Designing a small binder for a biotin carboxyl carrier protein

A lysine flanked by methionines sits in a loop at one edge of this binding site. The target is the biotin carboxyl carrier subunit of acetyl-CoA carboxylase from Chloroflexota, and in this family that lysine normally carries biotin. All structures and binding effects here are computed, with nothing measured by experiment.

Target sequence: MTSEIYFAEVEGKEYQIEILSETRVVINGASHEIDYQPLKKHSSCSLLVDGKSFEPNTYQENGGWEIILTGKRFNVLVEDERERRLRLAAGESTLQEGRYILKSPMPGLVIDIPVKVGDQVVEGQVLLILESMKMQNELTAPRDGKIARIQAKVNDNVERKETLLILE

Starting binder sequence: NEAFEALRRTAEELARELEERYGRDYYIRYESYRYQGRIYYEALIYNEDGNLAASVLVASDSSNIHIFRFRQ

Backbone model:
């Protein structure tokens, strides 16, 4: 079994990519036939997708990739499942004394919000459960505090960086 | 090693919860990684078919434990 799953973000949109073989990939559930040939002395490659020919230039940068295709430049972030978990666990650094704004780390569905406005919470306490691509992520309090505001609702679809609640 | 002990306790509790809920055996593997200048510990909870059912992560210098649950 050689199937590998990756997550890519291009211009704010997320793509799930399953590599089934050297010639077949599934992108957001849609299957495609491919042929990928890197050029050893150049940053370019030959890419066939469902019989259509492309010659992108690819550059690896800190934290991502830059792709140039048909005169357009794209910045692409790519991670596998383990890297995604590590990124989510590391979180975003918010250096605000007295206030912490919980933002969604990824697009997803709000499954549960086991706290209410006015609740006193402790570091590590679950504030909200988010589901994305069959993974439930328990978003926890980064420190002790009081729930000042809850903007998200159960069954909401939220975007990356959307404000979910505020802790003081 | 307070962070690892907290991770271990959390993972063991989670594995017991999964066993009660689904009536299946689960087993835990522990890993560590360097990521963005910090060391992370991870407990990977597999069901008896070898599929990942849950993951528990903590930075070695933190008490903030992250739990990921997967549908099977």
């Amino acid at each position: 079994m050689t199937s590998e799953i990756y997550f890519a973000e291009v211009e704010g949109k997320e793509y799930q990519i399953e590599i089934l073989s050297e010639t077949r990939v599934v992108i957001n559930g849609a299957s495609h036939e491919i042929d990928y040939q890197p050029l050893k002395k150049h940053s370019s490659c030959s890419l066939l997708v469902d019989g259509k020919s492309f010659e992108p230039n690819t550059y690896q940068e800190n934290g991502g990739w830059e792709i140039i295709l048909t005169g357009k430049r794209f910045n692409v972030l790519v991670e596998d499942e383990r890297e995604r978990r590590l990124r989510l666990a590391a979180g975003e650094s918010t250096l605000q004394e007295g206030r912490y704004i919980l933002k969604s780390p990824m697009p997803g569905l709000v499954i549960d919000i086991p706290v209410k406005v006015g609740d006193q919470v402790v570091e590590g306490q679950v504030l909200l459960i988010l589901e994305s691509m069959k993974m439930q992520n328990e978003l926890t309090a980064p420190r002790d505090g009081k729930i000042a505001r809850i903007q998200a609702k159960v069954n909401d679809n939220v975007e990356r960086k959307e404000t979910l609640l505020i802790l003081e | 090693n307070e962070a690892f002990e907290a991770l271990r306790r959390t993972a063991e509790e989670l594995a017991r919860e999964l066993e009660e809920r689904y009536g299946r055996d689960y087993y835990i593997r522990y890993e560590s990684y360097r990521y963005q200048g910090r060391i992370y510990y991870e407990a990977l909870i597999y069901n008896e078919d070898g599929n990942l059912a849950a993951s528990v992560l903590v930075a070695s210098d933190s008490s903030n434990i992250h739990i990921f649950r997967f549908r099977q």

The binder has 72 residues, so every higher number belongs to the target. Its fourth strand and the following loop pair with the target's backbone at K134 (that lysine), Q136 and E138, while side chains across its sheet meet a target helix bearing R82 through A90. Each variant is built on the best design so far and compared with it.

Binder loop residue S63 hydrogen bonds to target E123. What does S63Y do? Predicted binding is about unchanged, and serine stays. The tyrosine finds no lasting partner, which suggests that the hydrogen bond contributes little in the starting design.

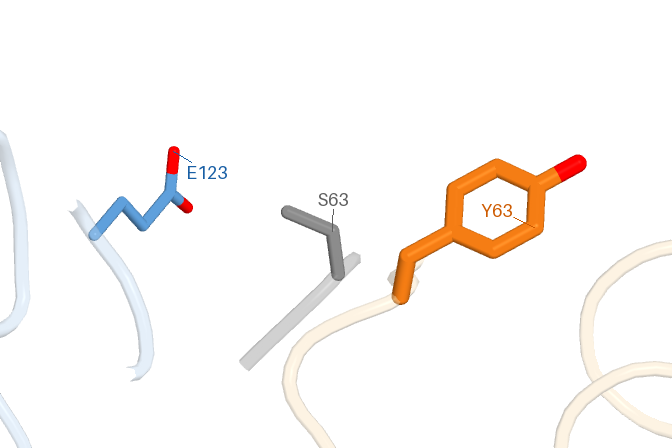
Binder substitution S63Y, with the old side chain in gray, the new one in orange and target E123 in blue. Here and below, any dashes link polar atoms that lie close in one sampled model; the text follows the consensus of the predictions, so the two can differ.

On the binder's first strand, Y33 lies against target R82 and L86. How does Y33E fare? It is predicted to impair binding and is dropped. The variant cannot be placed reliably on the target. Glutamate could in principle pair with R82, but it probably cannot replace the broad surface that tyrosine offers to both residues.

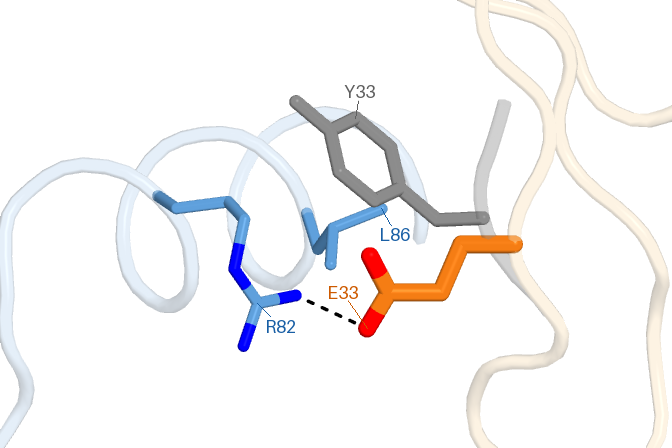
Binder substitution Y33E beside target R82 and L86.

Binder L57, on the third strand, touches target R85 and A89, while F70, on the fourth, touches M135. What follows from L57I+F70W? The pair leaves predicted binding much as it was and is not kept. Both positions retain their partners, with I57 also reaching L86 and W70 reaching R85. Together these hydrophobic replacements seem tolerated, but touching more of the target need not bring a gain.

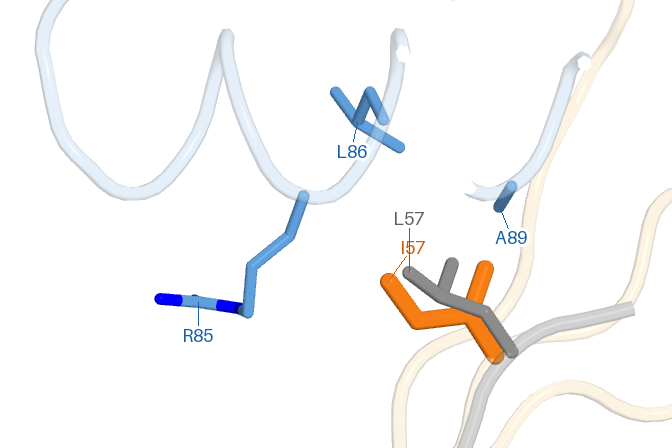
Binder substitution L57I with target R85, L86 and A89.

In the binder's fourth strand, H66 rests on target A89 and hydrogen bonds to its backbone, and F68 sits among R85, L88, M135 and N137. What is the effect of H66L+F68T? This variant is predicted to impair binding, so the starting design stands. Its position on the target is uncertain. Leucine cannot make histidine's hydrogen bond, and threonine offers much less nonpolar surface than phenylalanine, so either could be responsible.

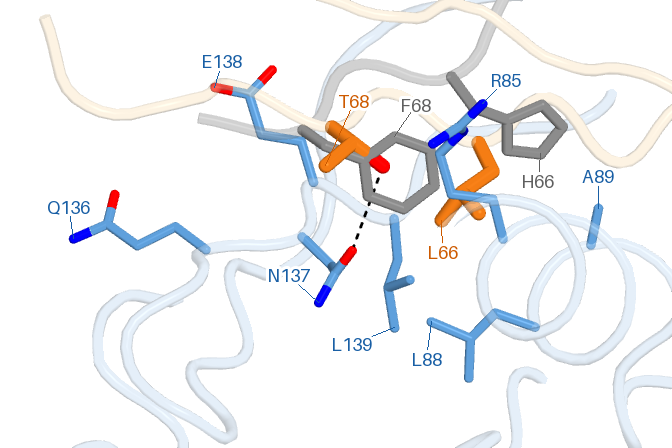
Binder substitutions H66L+F68T near target R85, L88, A89 and Q136 through L139.

Binder Y40, on the second strand, covers target L86 and A90. R69, on the fourth, pairs with the backbone of Q136 and forms a salt bridge with E138. How does Y40R+R69Y compare? It is predicted to impair binding severely and is discarded. No dependable complex emerges. Putting a charge on a nonpolar patch and removing a salt bridge are both plausible causes.

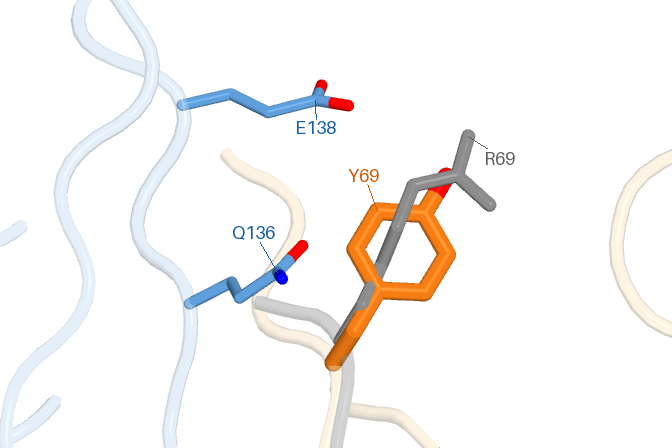
Binder substitution R69Y opposite target Q136 and E138.

Binder F68 lies between the target's helix (R85, L88) and strand (M135, N137). What happens with F68L alone? The substitution is predicted to improve binding greatly and is carried forward. Leucine keeps the same neighbours. Elsewhere, binder N64 gains a hydrogen bond to the backbone of A141, while Y40 loses its packing with A90, and I67 with E138. A smaller side chain that is still hydrophobic may let the binder settle more comfortably between helix and strand.

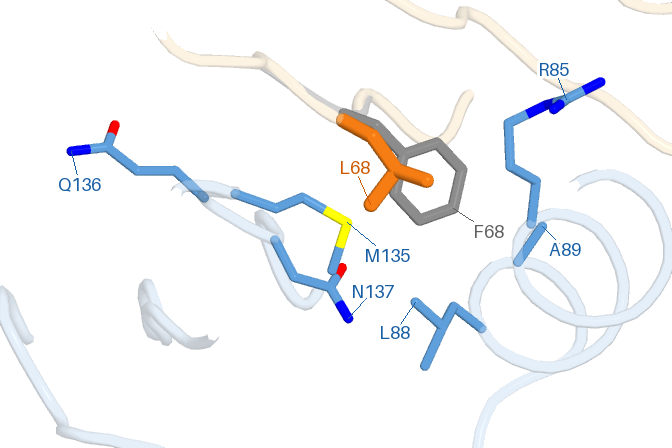
Binder substitution F68L among target R85, L88, A89, M135, Q136 and N137.

On the binder's second strand, E42 forms a salt bridge with target R85. Loop residue R71 leans on K134 and pairs with its backbone. What comes of E42R+R71K? The combination is predicted to impair binding sharply and is set aside. The model finds no trustworthy placement. Repulsion between R42 and R85 is the natural suspect, although the milder change at 71 cannot be cleared.

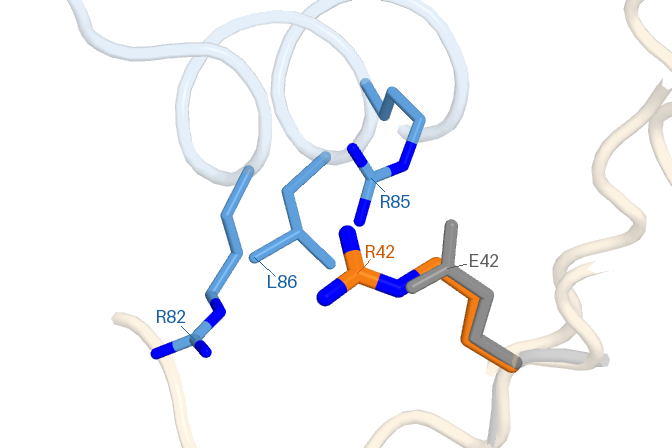
Binder substitution E42R, laid onto the earlier design's pose, with target R82, R85 and L86.

Binder A6, in the helix, has no regular contact with the target, whereas L68 meets R85, L88, M135 and N137. What does A6L+L68F do? It is predicted to impair binding greatly, and neither substitution is kept. L6 also lacks a target partner. F68 misses N137, and although Y40 regains A90, the hydrogen bonds from N64 to A141 and from R71 to K134 disappear. The returning ring probably disturbs the fit, but this pair does not isolate it.

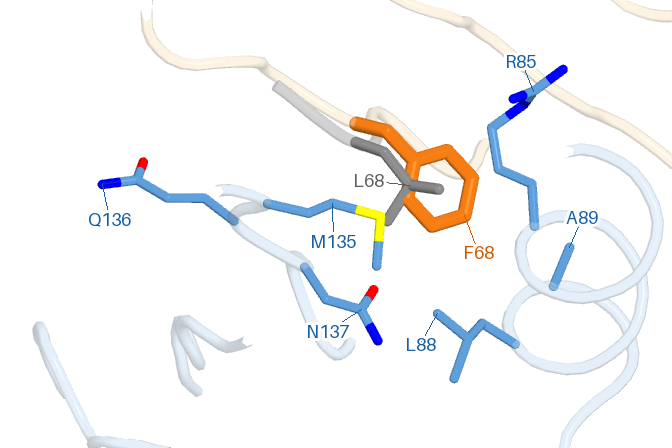
Binder substitution L68F with target R85, L88, A89 and M135 through N137.

In the best design so far, binder S63 only grazes target E123. How does S63I turn out? Isoleucine is predicted to impair binding strongly, so serine remains. I63 holds no contact with the target. Its neighbour N64 loses its hydrogen bonds to T140 and A141, and R71 loses its backbone bond to K134, though H66 now touches and hydrogen bonds to target E92. Unlike serine or tyrosine, isoleucine branches right beside the backbone, which may distort the loop that positions N64.

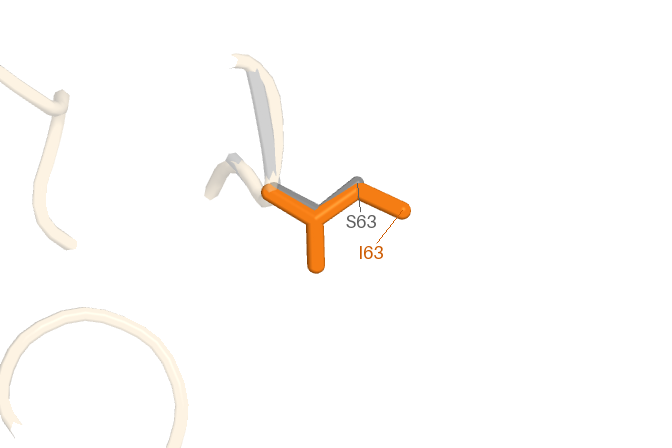
Binder substitution S63I, with the old binder laid onto the new pose and no target residue near enough to draw.

Binder L44, on the second strand, makes only glancing contact with target R85. What should be expected of L44Y? It is predicted to impair binding by a wide margin and is rejected. With no reliable arrangement of the complex, the cause is uncertain. The larger ring may crowd R85 or neighbouring binder side chains.

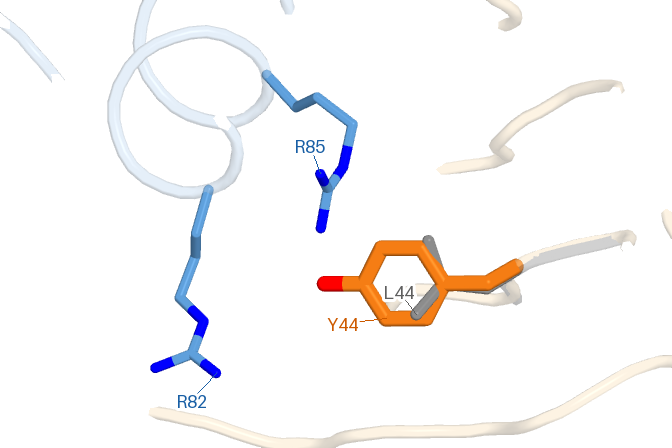
Binder substitution L44Y, superimposed on the earlier design's pose, near target R82 and R85.

Binder Y33 still rests against target R82 and L86. What happens when Y33F removes its hydroxyl? The change is predicted to impair binding greatly, and tyrosine stays. F33 touches the same residues and binder E31 gains a salt bridge to R82, but Y35 parts from R87, and L57 from R85 and A89. Given the glutamate result, both ring and hydroxyl may help seat the sheet on the helix, though the contacts reveal no specific role for the hydroxyl.

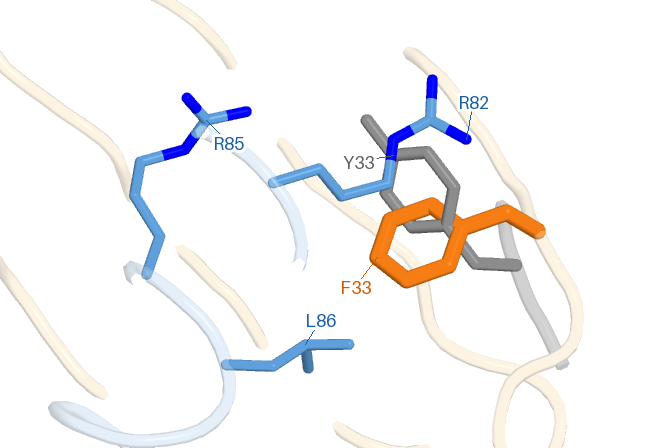
Binder substitution Y33F next to target R82, R85 and L86.

Binder L68 nestles among target R85, L88, M135 and N137, and R71 touches K134 and bonds to its backbone. How does L68F+R71P fare? This pair is predicted to impair binding severely and is dropped. F68 keeps those neighbours and P71 still touches K134, but the backbone bond is gone, as is the bond from N64 to A141. Restored contacts of Y40 with A90, S63 with E123 and I67 with E138 do not compensate. Proline's rigid backbone, which cannot donate a hydrogen bond, may add to the cost of the ring at 68.

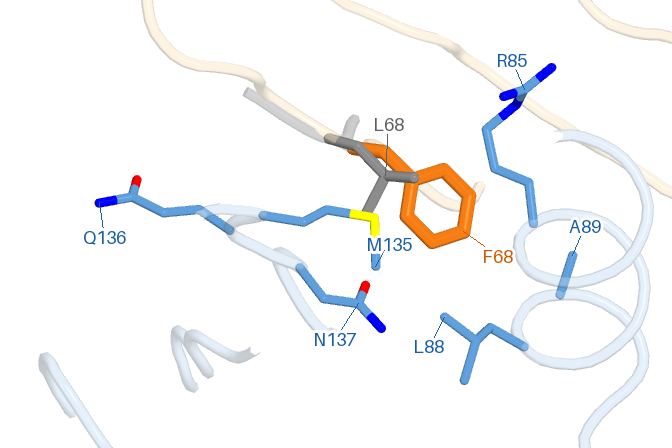
Binder substitution L68F shown against target R85, L88, A89, M135, Q136 and N137.

Binder F70 lies on target M135. What does F70R bring? It is predicted to impair binding strongly, so phenylalanine is retained. Arginine still reaches M135, but binder L68 no longer does. Since tryptophan was tolerated here alongside L57I, the likely requirement is a large nonpolar surface that holds the cluster around the methionine together.

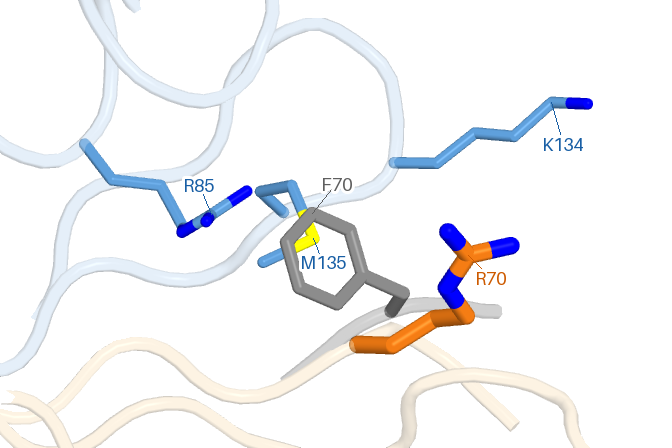
Binder substitution F70R near target R85, K134 and M135.

Binder E2, in the helix, has no consistent target partner, and S63 just brushes E123. What is the result of E2R+S63N? The variant is predicted to improve binding, and both substitutions join F68L in the best design so far. R2 makes no lasting contact and N63 touches E123 only faintly, so the contacts do not explain the gain. Asparagine may suit the loop's shape, or the altered charge may help, but neither substitution can be credited alone.

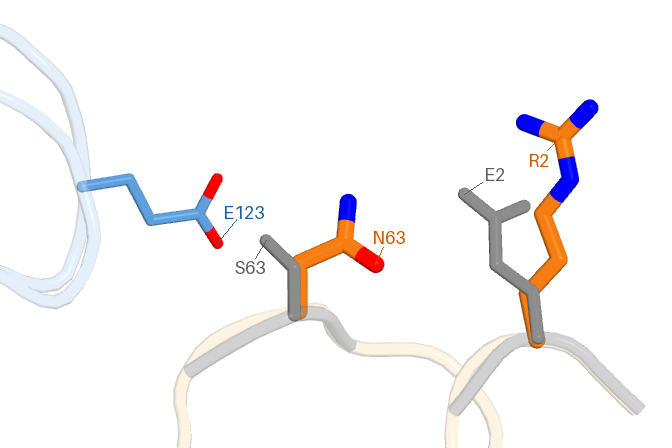
Binder substitutions E2R+S63N, shown with target E123.

Binder N63 now skims target E123, while L68 contacts R85, L88, M135 and N137. Where does N63S+L68F lead? It is predicted to impair binding greatly and is not adopted. S63 has no stable contact, and F68 keeps R85 and L88 but loses M135 and N137. N64 also loses its bond to A141, and R71 lets go of K134. The grip on the target's strand appears to loosen even with R2 present.

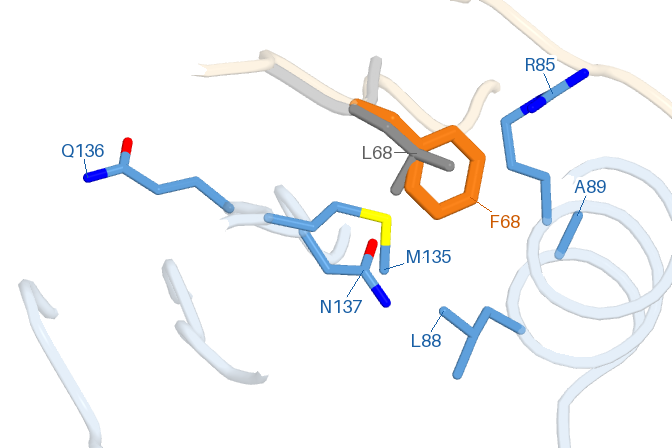
Binder substitution L68F beside target R85, L88, A89 and M135 through N137.

With binder L68 spanning those same helix and strand residues, what does L68F do by itself? It is predicted to impair binding sharply, and leucine stays. The binder shifts, F68 touches only R85 and L88, and the bonds from N64 to A141 and from R71 to K134 are lost. This isolates position 68 and suggests that the ring also contributed to the earlier losses involving L68F. Because its contacts vary among those variants, an awkward shape is a likelier cause than any single missing contact.

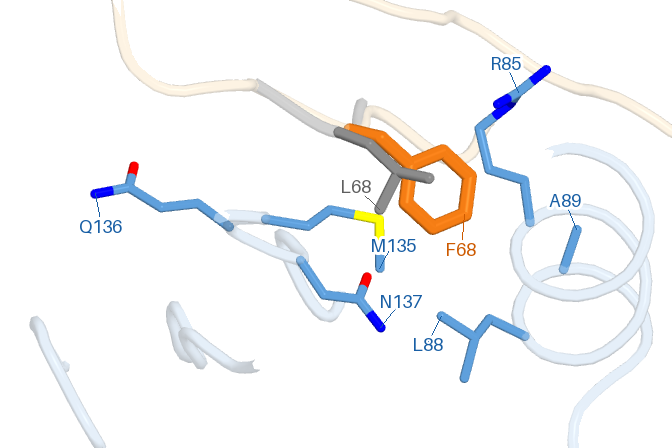
Binder substitution L68F amid target R85, L88, A89, M135, Q136 and N137.

Binder E42 pairs its charge with target R85, and F70 covers M135. How does E42P+F70I compare? The pair is predicted to impair binding severely and is discarded. The complex cannot be modelled with confidence. Proline removes the salt bridge and may disrupt the second strand, while isoleucine gives M135 no aromatic face, and their shares cannot be separated.

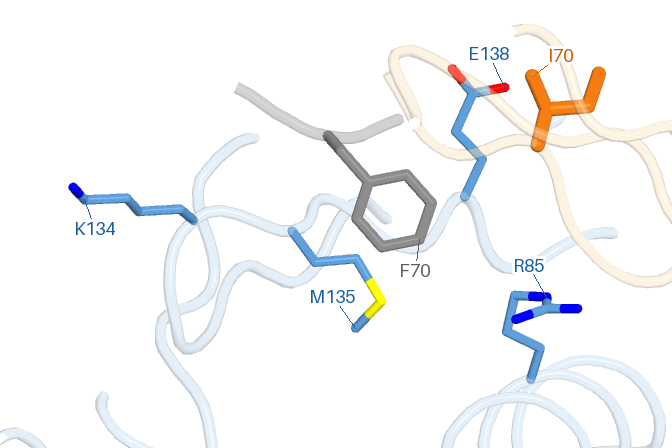
Binder substitution F70I, placed on the earlier design's pose, with target R85, K134, M135 and E138.

The best design overall carries E2R+S63N+F68L. Together these substitutions are predicted to improve binding greatly over the start, and the interface is modelled with confidence.

Final binder sequence: NRAFEALRRTAEELARELEERYGRDYYIRYESYRYQGRIYYEALIYNEDGNLAASVLVASDSNNIHILRFRQ

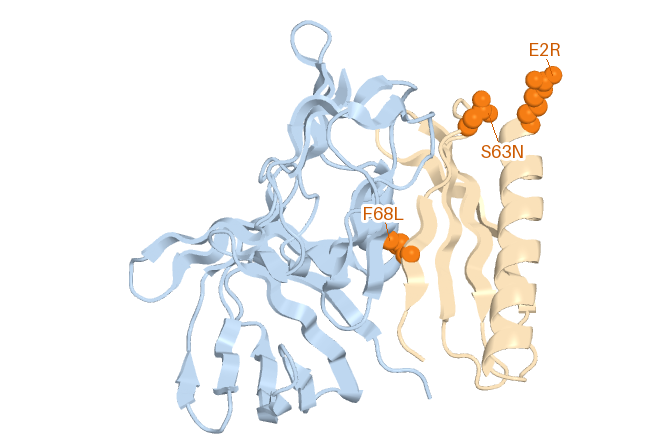
The whole final complex, with the target in pale blue, the binder in pale orange and side chains that differ from the start as orange spheres.

For this target, the predictions favor a binder that pairs with the exposed strand while covering the adjacent helix. Binder I67, R69 and R71 make backbone bonds to target E138, Q136 and K134, with R69 adding a salt bridge to E138 and N64 bonding to T140 and A141. The clearest preference is for leucine at binder position 68, between helix and strand, accompanied by an aromatic residue at 70 against M135. Facing the helix, the favored design has tyrosines at 33, 35 and 40 around L86, an aliphatic residue at 57 and glutamate at 42 opposite R85. Asparagine at 63 and arginine at 2 are favored as a pair.

The predictions argue against phenylalanine at 68, glutamate or even phenylalanine at 33, tyrosine at 44, isoleucine at 63 and arginine at 70. Giving up the salt bridges at 42 and 69 or putting proline in the interface also looks best avoided, although that evidence comes only from paired substitutions.